Reading a series of nanobody variants against uridine kinase

The target is uridine kinase from Propionibacteriales.

Target sequence: MTRIVLLAGPSGSGKSRLAHAADALVVRLDDFYRDADAPDLPRTPHGFIDWDDVRTWDADGAVAALAHLVSEGFCELPVYSIAESKRLGWHRLDLGEHHVIVAEGIFAIQLMAIARDHGLAVEGLYLHRPGALVAALRFRRDLAQKRKAVPVLIRRGLDLWRAQPSLERSAVAAGFELVTMRKGLRALTAS

Starting nanobody, numbered sequentially along its chain: EVQLVESGGGLVQPGGSLTLSCAASGFLFSYYTTAWYRQAPGKKRELVAGITKNGYEAYMDSVKGRFTISRDNAKNSVYLQMNSLRAEDTAVYYCATSDSDEYTYEPESFPLWGQGTLVTVSS

The two are predicted to dock like this:
């Protein structure tokens, strides 16, 4: 019986490391961003697309992929380019021998209700870590991934870090369980 | 010495086929994500296909159904089978490898690149 676990937490909190330590199949929710030229995208006061707004993100596509993965044992996921703000193609993901799917990304909290409205059984974990460590891990990851870090990405990461207590409250209200790395690993590997 | 060497490029007619090979030295492909990129004159280097360390394949829309990426761990090689070639496939093709960040195909995420092999599709 395959479990879908939505994994939330601030950027740099170790979500990917947790999922890999649990040998979970990872679905990156951030790959479901809409193309930058899509109609009616929300904008910041400065005129940039507001990528923190859930309307920039294809929730129906994410739910469909997760449902298909559980029912058919495979799905196609977008190959999304942050640099081009565009889906370039698709990649196949097979369930294989995995019994746990971890879907992680900025909109994991919002996806909880949407998935349940589509009749998809999901669990929620929110990875809680000390703020100073999160900031340090976030900064090193951004530098390793992009040497010319986009100022918007850096500012967005700092803003999300400062909002961590509110995000934790929102996650609990949505039905997420607050976990440390150790507790999260136990939850993901429990039979 | 850690390097990637592409081979298999050449001149082919429209509708033809080619197989590109990428050989690695100094590391094993099975631990990394590997991708093929291409660059036509005057254009940006663009993703063609990728294969993660777990074997999950990715394809650009314009090549899906015509190209197949594969990895042979015994030969420590990655291949790009190109069928139904078109003039717009003419480019220098590069093999690139990224450490363990699955599903990341930004060119800047790839620290190691081959020198490239030229594919020319010409009638």
């Amino acid at each position: 019986m395959t479990r879908i676990v939505l994994l939330a937490g601030p950027s740099g909190s170790g979500k990917s490391r947790l999922a890999h330590a649990a040998d979970a199949l990872v679905v990156r929710l951030d790959d479901f961003y809409r193309d930058a030229d899509a109609p009616d995208l929300p904008r910041t006061p400065h005129g940039f697309i507001d990528w923190d707004d859930v309307r920039t993100w294809d929730a129906d596509g994410a739910v469909a992929a997760l449902a298909h993965l559980v029912s058919e044992g495979f799905c196609e996921l977008p190959v999304y380019s942050i640099a081009e703000s565009k889906r370039l193609g698709w990649h196949r993901l097979d369930l294989g021998e995995h019994h746990v799917i971890v879907a992680e990304g900025i909109f994991a909290i919002q996806l909880m209700a949407i998935a349940r409205d589509h009749g998809l059984a999901v669990e929620g974990l929110y990875l809680h870590r000390p703020g100073a460590l999160v900031a340090a891990l976030r900064f090193r990851r951004d530098l390793a991934q992009k040497r010319k870090a986009v100022p918007v990405l850096i500012r967005r990461g700092l803003d999300l870090w400062r909002a961590q207590p509110s995000l934790e409250r929102s996650a609990v209200a949505a039905g997420f369980e607050l976990v440390t790395m150790r507790k999260g690993l136990r939850a993901l590997t429990a039979s | 010495e850690v390097q990637l060497v592409e081979s298999g490029g050449g001149l082919v007619q429209p509708g033809g086929s080619l197989t590109l090979s990428c050989a690695a030295s100094g590391f094993l492909f099975s631990y990394y994500t590997t991708a093929w990129y291409r660059q036509a004159p005057g254009k940006k280097r663009e993703l063609v296909a990728g294969i993660t360390k777990n074997g999950y394949e990715a394809y650009m829309d314009s090549v899906k159904g015509r190209f197949t990426i594969s990895r042979d761990n015994a030969k420590n090689s990655v291949y790009l089978q190109m069928n139904s070639l078109r003039a717009e496939d003419t480019a220098v093709y590069y093999c690139a490898t990224s450490d363990s960040d699955e599903y990341t195909y930004e060119p800047e995420s790839f620290p190691l690149w081959g020198q490239g092999t030229l594919v020319t599709v010409s009638s």

All structures and outcomes here are computed predictions, and none comes from an experiment.

Step 1. What happens when the binder's Tyr59, in CDR2, changes to Leu? Result: the variant ranks about the same, and the starting design remains the incumbent, the best design so far. Either residue forms a backbone-to-backbone hydrogen bond with Trp90 on a target strand. That bond needs no particular side chain, which may explain why the ring is dispensable. Binder Met60 also settles against target Leu88, without evident benefit.

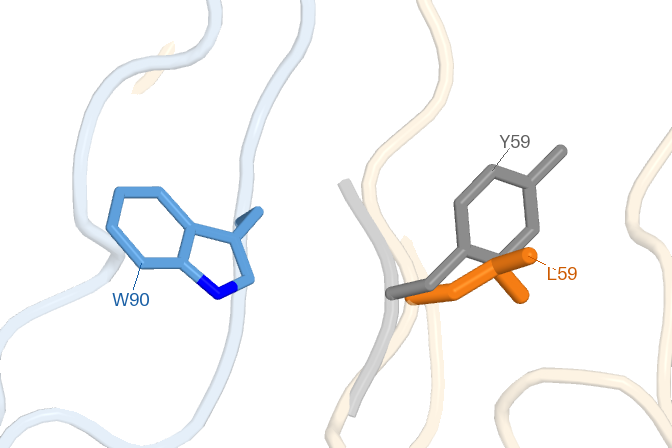
Tyr59 to Leu beside target Trp90, with the old side chain gray, the new one orange and the target blue. These views use one predicted model apiece and draw its polar contacts as dashes; the discussion ignores those that don't recur across predictions.

Step 2. How does the binder fare with Glu57 to Tyr and Ala58 to His in CDR2, plus Glu102 to Asp in CDR3? Result: it ranks far worse. In the incumbent, Glu57 pairs its backbone with that of target Arg92, Ala58 rests on target His91, and the Glu102 backbone bonds to target Arg28. The variant cannot be placed reliably. Larger side chains may crowd the target strand, but this step cannot separate the mutations.

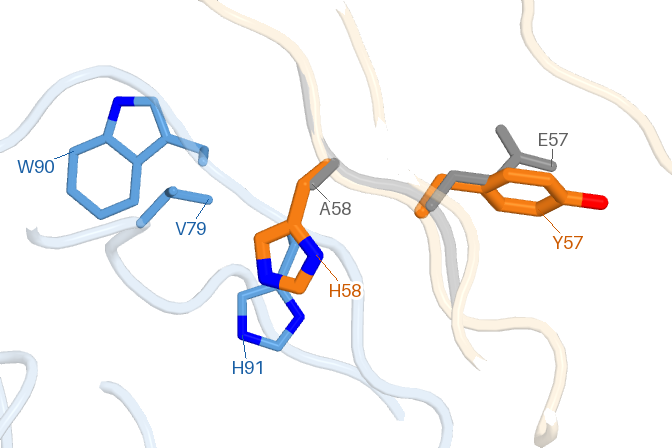
Glu57 to Tyr and Ala58 to His, overlaid on the earlier pose near target Val79, Trp90 and His91.

Step 3. What follows from Asp101 to Asn, Tyr103 to Leu and Glu106 to Thr, all in the binder's CDR3? Result: the modelled interaction gets much weaker. Asp101 has no lasting contact in the incumbent, but Tyr103 lies against target Arg28, His91 and Leu93, while Glu106 hydrogen-bonds to target Ser81 and the backbone of Ile82 and Ala83. No dependable pose emerges for the variant, and losing the ring or either carboxylate could be responsible.

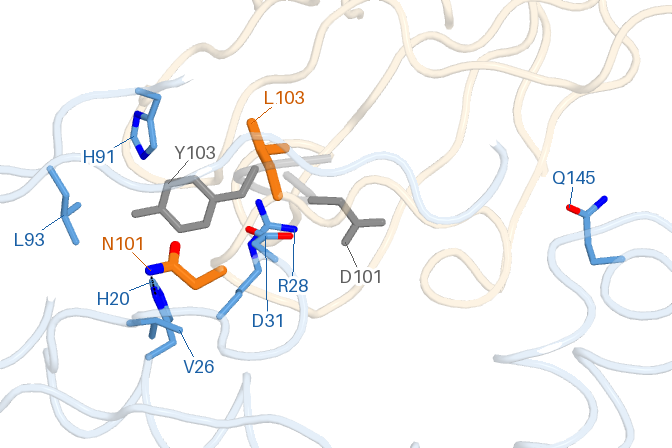
Tyr103 to Leu and Asp101 to Asn, with target residues including His20, Arg28, His91 and Leu93.

Step 4. Does Asn54 to Lys, in the binder's CDR2, change the ranking? Result: the variant ranks better and becomes the incumbent. Neither side chain holds a steady contact with the target. Binder Met60 now meets target Leu88, but it does so in step 1 without any gain, so the contacts leave this improvement unexplained.

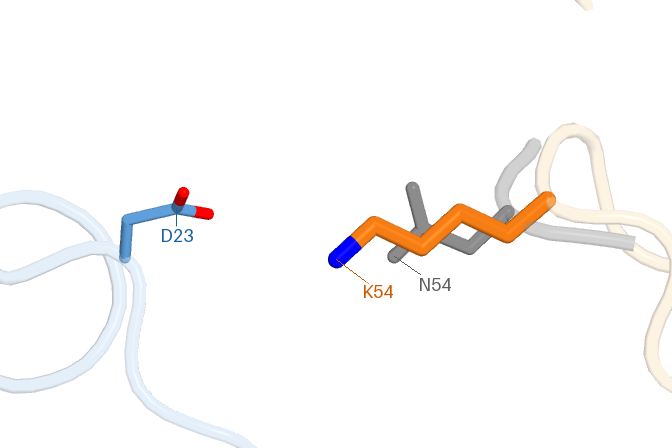
Asn54 to Lys, shown with target Asp23.

Step 5. What is the effect of Tyr56 to Phe in the binder's CDR2? Result: it comes out far behind in the prediction. The tyrosine sits against target Leu93 and Asp94, whereas the variant has no trustworthy placement. Only a hydroxyl is removed. Tyr56 hydrogen-bonds to the target's Asp94 backbone in the starting design, but that bond is not evident in the incumbent, so the contacts do not readily explain so large a drop.

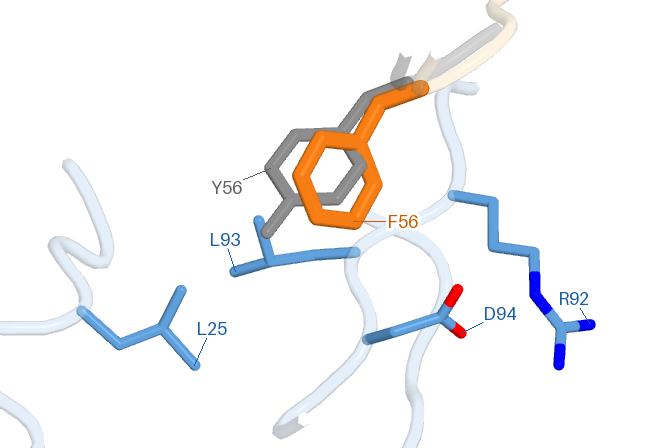
Tyr56 to Phe, overlaid on the earlier pose beside target Leu25, Arg92, Leu93 and Asp94.

Step 6. With Lys54 now in the binder, what does Tyr59 to Leu do? Result: the prediction comes out about level, and the incumbent keeps Tyr59. The backbone bond to target Trp90 survives again, consistent with a role played mainly by the main chain. Binder Glu106 loses its hydrogen bond to target Ser81 at no apparent cost.

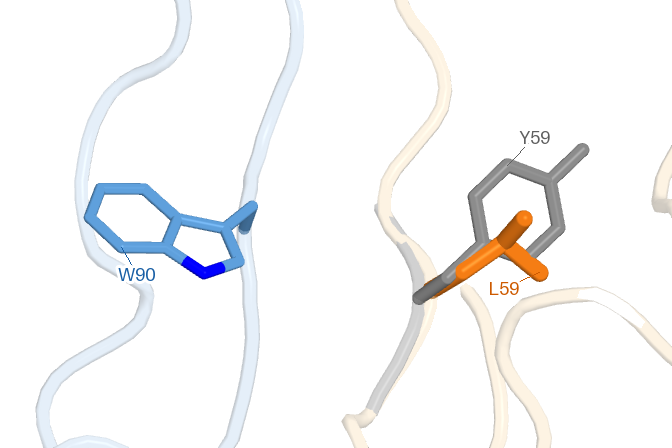
Tyr59 to Leu next to target Trp90.

Step 7. Where does Asp101 to Ser, in CDR3, leave the binder? Result: it ranks far worse. Asp101 has no stable partner on the target, yet the serine variant finds no reliable pose. The aspartate might help shape the loop or balance nearby charge, but the contacts offer no explanation.

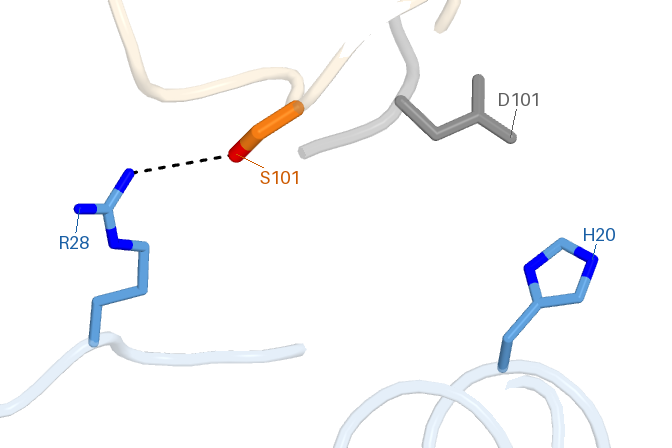
Asp101 to Ser, shown with target His20 and Arg28.

Step 8. How does the prediction respond to Lys54 to His in the binder? Result: the modelled interaction becomes far weaker. Lys54 makes no persistent target contact, and the variant's position is uncertain. A flexible, positive side chain gives way to a mostly neutral ring, so charge or shape may matter here even without direct contact.

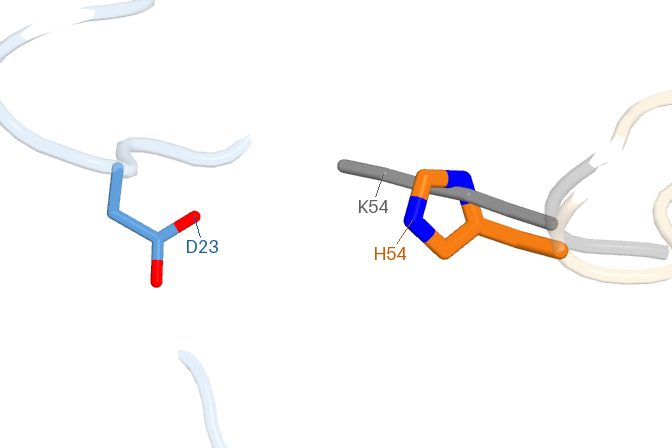
Lys54 to His, shown with target Asp23.

Step 9. What comes of Glu57 to Leu in the binder's CDR2? Result: the variant falls far behind in the prediction. Glu57 bonds backbone to backbone with target Arg92. Leucine could in principle do the same, but no convincing complex is predicted. A polar or acidic side chain may be preferred for reasons the contacts do not show.

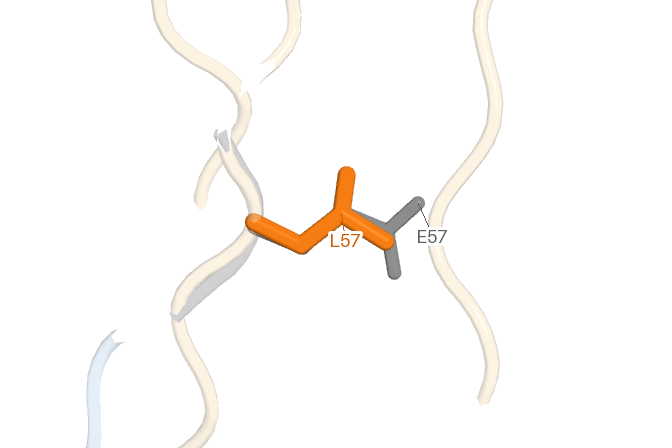
Glu57 to Leu, with no target residue near enough to be drawn.

Step 10. What does Glu106 to Phe do in the binder's CDR3? Result: it makes the modelled interaction much weaker. Glu106 hydrogen-bonds to target Ser81 and to the backbone of the target loop at Ile82 and Ala83. A carboxylate suits exposed backbone amides, and a phenyl ring cannot replace those bonds, which probably explains why the variant has no settled pose.

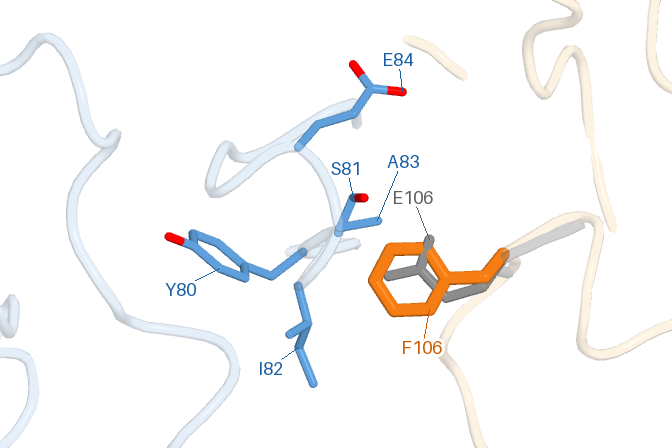
Glu106 to Phe, overlaid on the earlier pose along target Tyr80, Ser81, Ile82, Ala83 and Glu84.

Step 11. How does the binder fare with Tyr31 to Lys in CDR1, Tyr56 to Phe in CDR2 and Ser98 to Lys in CDR3? Result: it comes out ahead in the prediction, and all three mutations pass into the incumbent. Phe56 keeps the tyrosine's contacts with target Leu93 and Asp94 and adds His91. Binder Tyr103 reaches target Leu77 but gives up its backbone bond to target Arg28. Positions 31 and 98 have no steady target contact before or after. Since Phe56 alone ranks far worse in step 5, one or both lysines evidently change how it is tolerated, though the contacts do not show how.

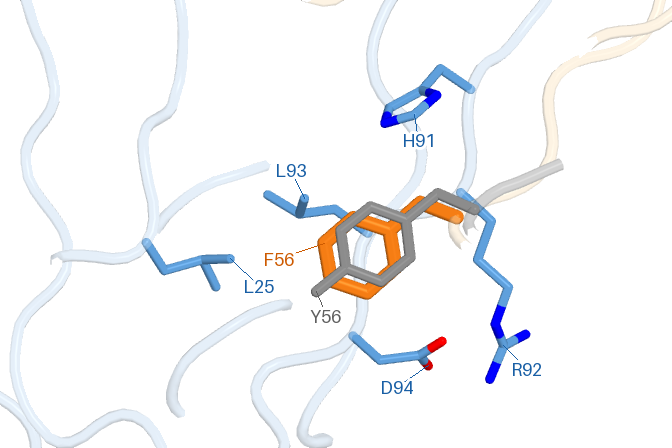
Tyr56 to Phe among target Leu25, His91, Arg92, Leu93 and Asp94.

Step 12. What happens when the binder takes Phe56 to Ile, Asp101 to Gly and Tyr103 to Met together? Result: the variant ranks worse. Ile56 and Met103 both still meet target His91, but the former loses target Leu93 and Asp94, and the latter loses target Arg28 and Leu77. Gly101 lacks the aspartate's faint contact with target His20, and binder Glu57 no longer bonds to target Arg92. The aromatic rings seem to cover this surface more fully, although no mutation can be blamed individually.

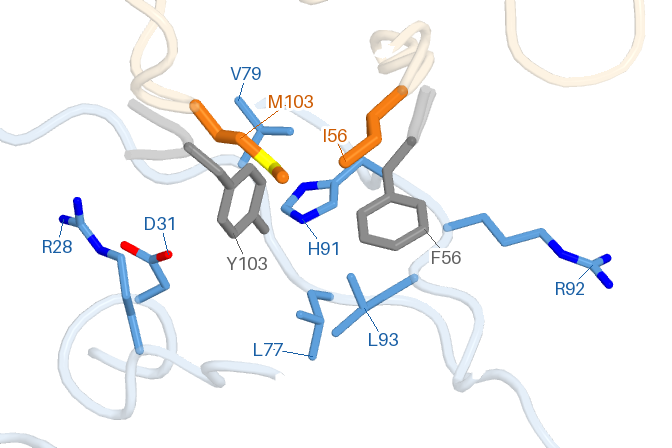
Tyr103 to Met and Phe56 to Ile, with target residues including Arg28, Leu77, His91, Arg92 and Leu93.

Step 13. Where do Tyr59 to Arg, Tyr103 to Arg and Tyr105 to His place the binder? Result: far behind the incumbent in the prediction. Beforehand, Tyr59 pairs with the backbone of target Trp90, Tyr103 lies against target Arg28, Leu77 and His91, and Tyr105 in CDR3 grazes target Val79 and His91. Afterwards the pose is too uncertain to read. Repulsion between binder Arg103 and target Arg28 is one possible contributor.

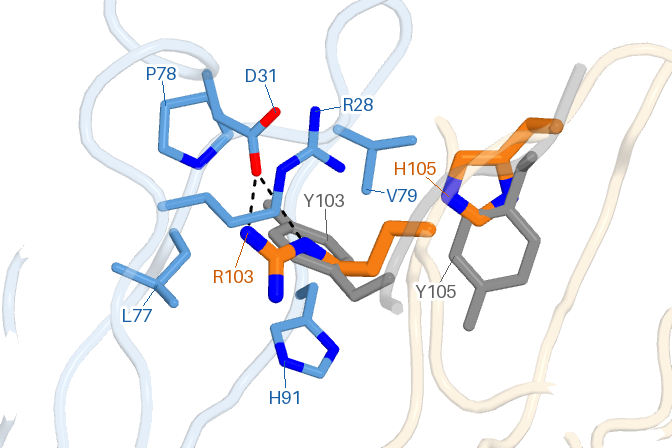
Tyr103 to Arg and Tyr105 to His, with target residues including Arg28, Leu77, Val79 and His91.

Step 14. What is the combined effect of Thr52 to His, Phe56 to Lys and Tyr103 to Leu in the binder? Result: the modelled interaction gets far weaker. Thr52 in CDR2 only brushes target His91, which the rings of Phe56 and Tyr103 both press against. The variant removes those rings, adds bulk at 52 and cannot be placed with confidence. Any of these changes could disturb the fit around that histidine.

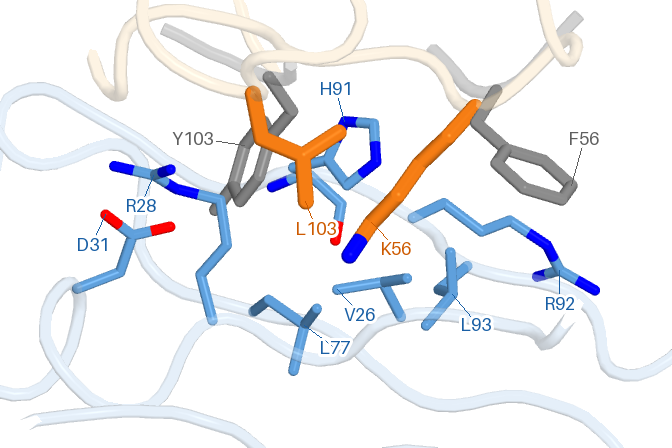
Tyr103 to Leu and Phe56 to Lys, overlaid on the earlier pose near target Arg28, Leu77, His91 and Leu93.

Step 15. What does the binder mutation Phe56 to Lys do by itself? Result: the variant ranks far worse. Phe56 covers target His91, Leu93 and Asp94, and with lysine there is no reliable arrangement. A flexible chain with a charged tip is probably a poor substitute for a flat ring on this partly nonpolar patch.

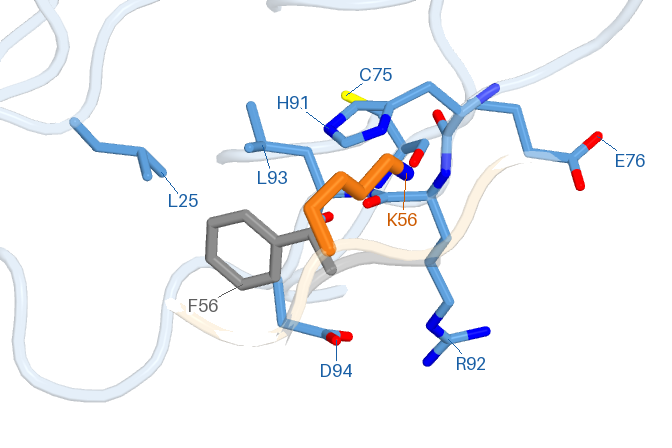
Phe56 to Lys, overlaid on the earlier pose near target Leu25, His91, Leu93 and Asp94.

Step 16. How does Ala58 to Ser, in the binder's CDR2, compare with the incumbent? Result: it comes out far behind in the prediction. The alanine rests on target His91, while the serine variant has no dependable pose. A hydroxyl buried without a hydrogen-bond partner is costly, so this position may need a side chain that is both small and nonpolar.

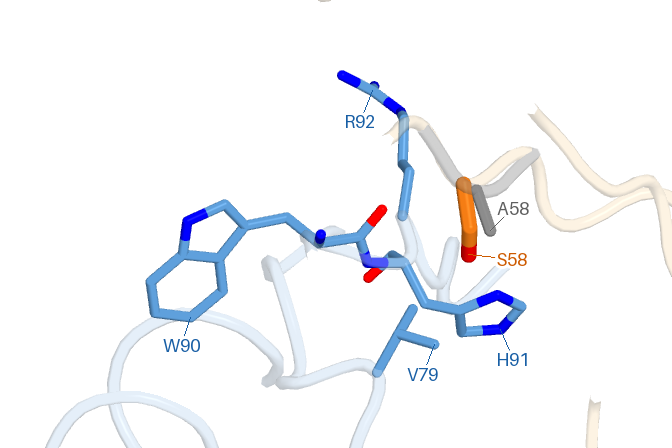
Ala58 to Ser, overlaid on the earlier pose beside target Val79, Trp90, His91 and Arg92.

Step 17. What follows from Lys54 to Phe in the binder? Result: a much weaker modelled interaction. In this incumbent Lys54 just reaches target His98, a contact that seems too slight to explain why the variant cannot be placed. Together with step 8, the outcome suggests that rings suit this position less well than lysine or asparagine.

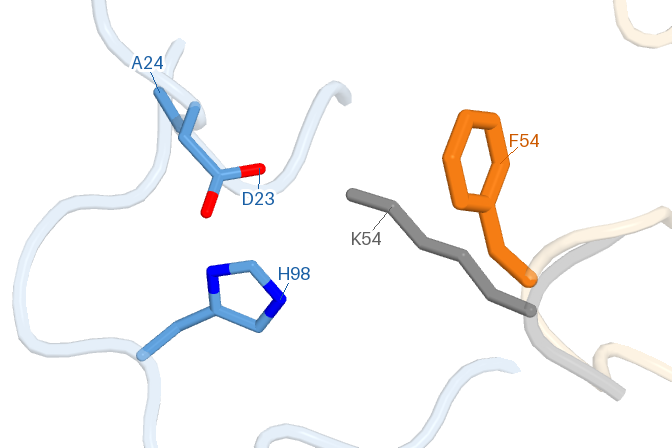
Lys54 to Phe, overlaid on the earlier pose near target Asp23, Ala24 and His98.

Step 18. What happens with Glu102 to Asp alone in the binder's CDR3? Result: the modelled interaction gets stronger, and the variant becomes the incumbent. Glu102 has no steady target contact in the preceding incumbent, whereas Asp102 hydrogen-bonds through its backbone to target Arg28. Binder Tyr103 meanwhile loses contact with target Leu77. The shorter side chain may let the loop sit more favorably while keeping its charge. The drop in step 2 therefore probably reflects the accompanying mutations or the different background.

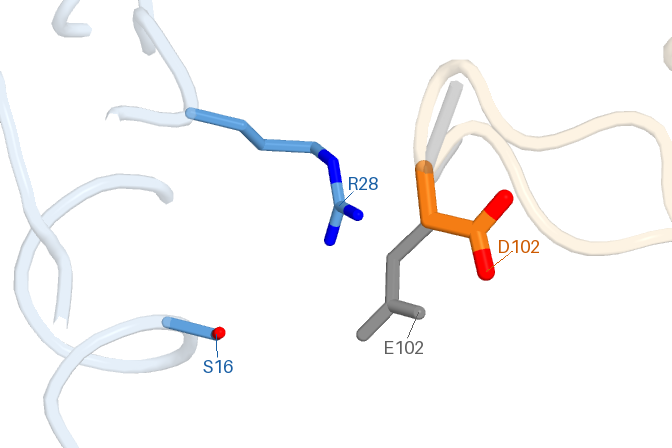
Glu102 to Asp, shown with target Ser16 and Arg28.

The best design overall is the incumbent after step 18, carrying Tyr31 to Lys, Asn54 to Lys, Tyr56 to Phe, Ser98 to Lys and Glu102 to Asp. It ranks far better than the start, and its interface is predicted with moderate confidence.

Final sequence: EVQLVESGGGLVQPGGSLTLSCAASGFLFSKYTTAWYRQAPGKKRELVAGITKKGFEAYMDSVKGRFTISRDNAKNSVYLQMNSLRAEDTAVYYCATKDSDDYTYEPESFPLWGQGTLVTVSS

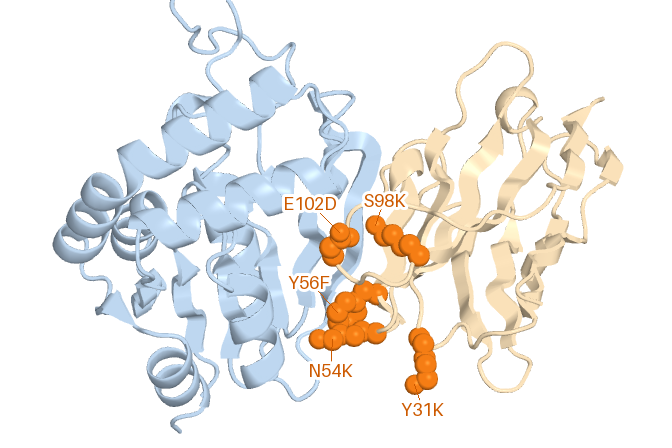
The whole final complex, with the target pale blue, the binder pale orange and the side chains that differ from the start as orange spheres.

Against this target, the predictions favor a binder that pairs its backbone with an exposed strand: binder Glu57, Tyr59 and Asp61 meet target Arg92, Trp90 and Leu88, respectively. Position 59 accepts Tyr or Leu, while Glu is preferred at 57 and a small, nonpolar Ala at 58. The framework adds salt bridges from Asp61 to target Arg87 and from Lys64 to target Glu76, although no step tests them.

Around target His91 and Leu93, the predictions favor aromatic rings at binder positions 56 and 103. Phe56 comes out ahead only in company with Lys31 and Lys98, and the case for Tyr103 rests on combined mutations. In CDR3, acidic residues are preferred: Glu106 for the target's Ser81 to Ala83 segment, Asp102 with its backbone at target Arg28, and Asp101 despite its scant contact. Lys54 is likewise favored with little direct contact.

The changes to avoid in the binder, as far as these predictions go, are rings at 54 or 106, lysine at 56, leucine at 57, and serine at 58 or 101.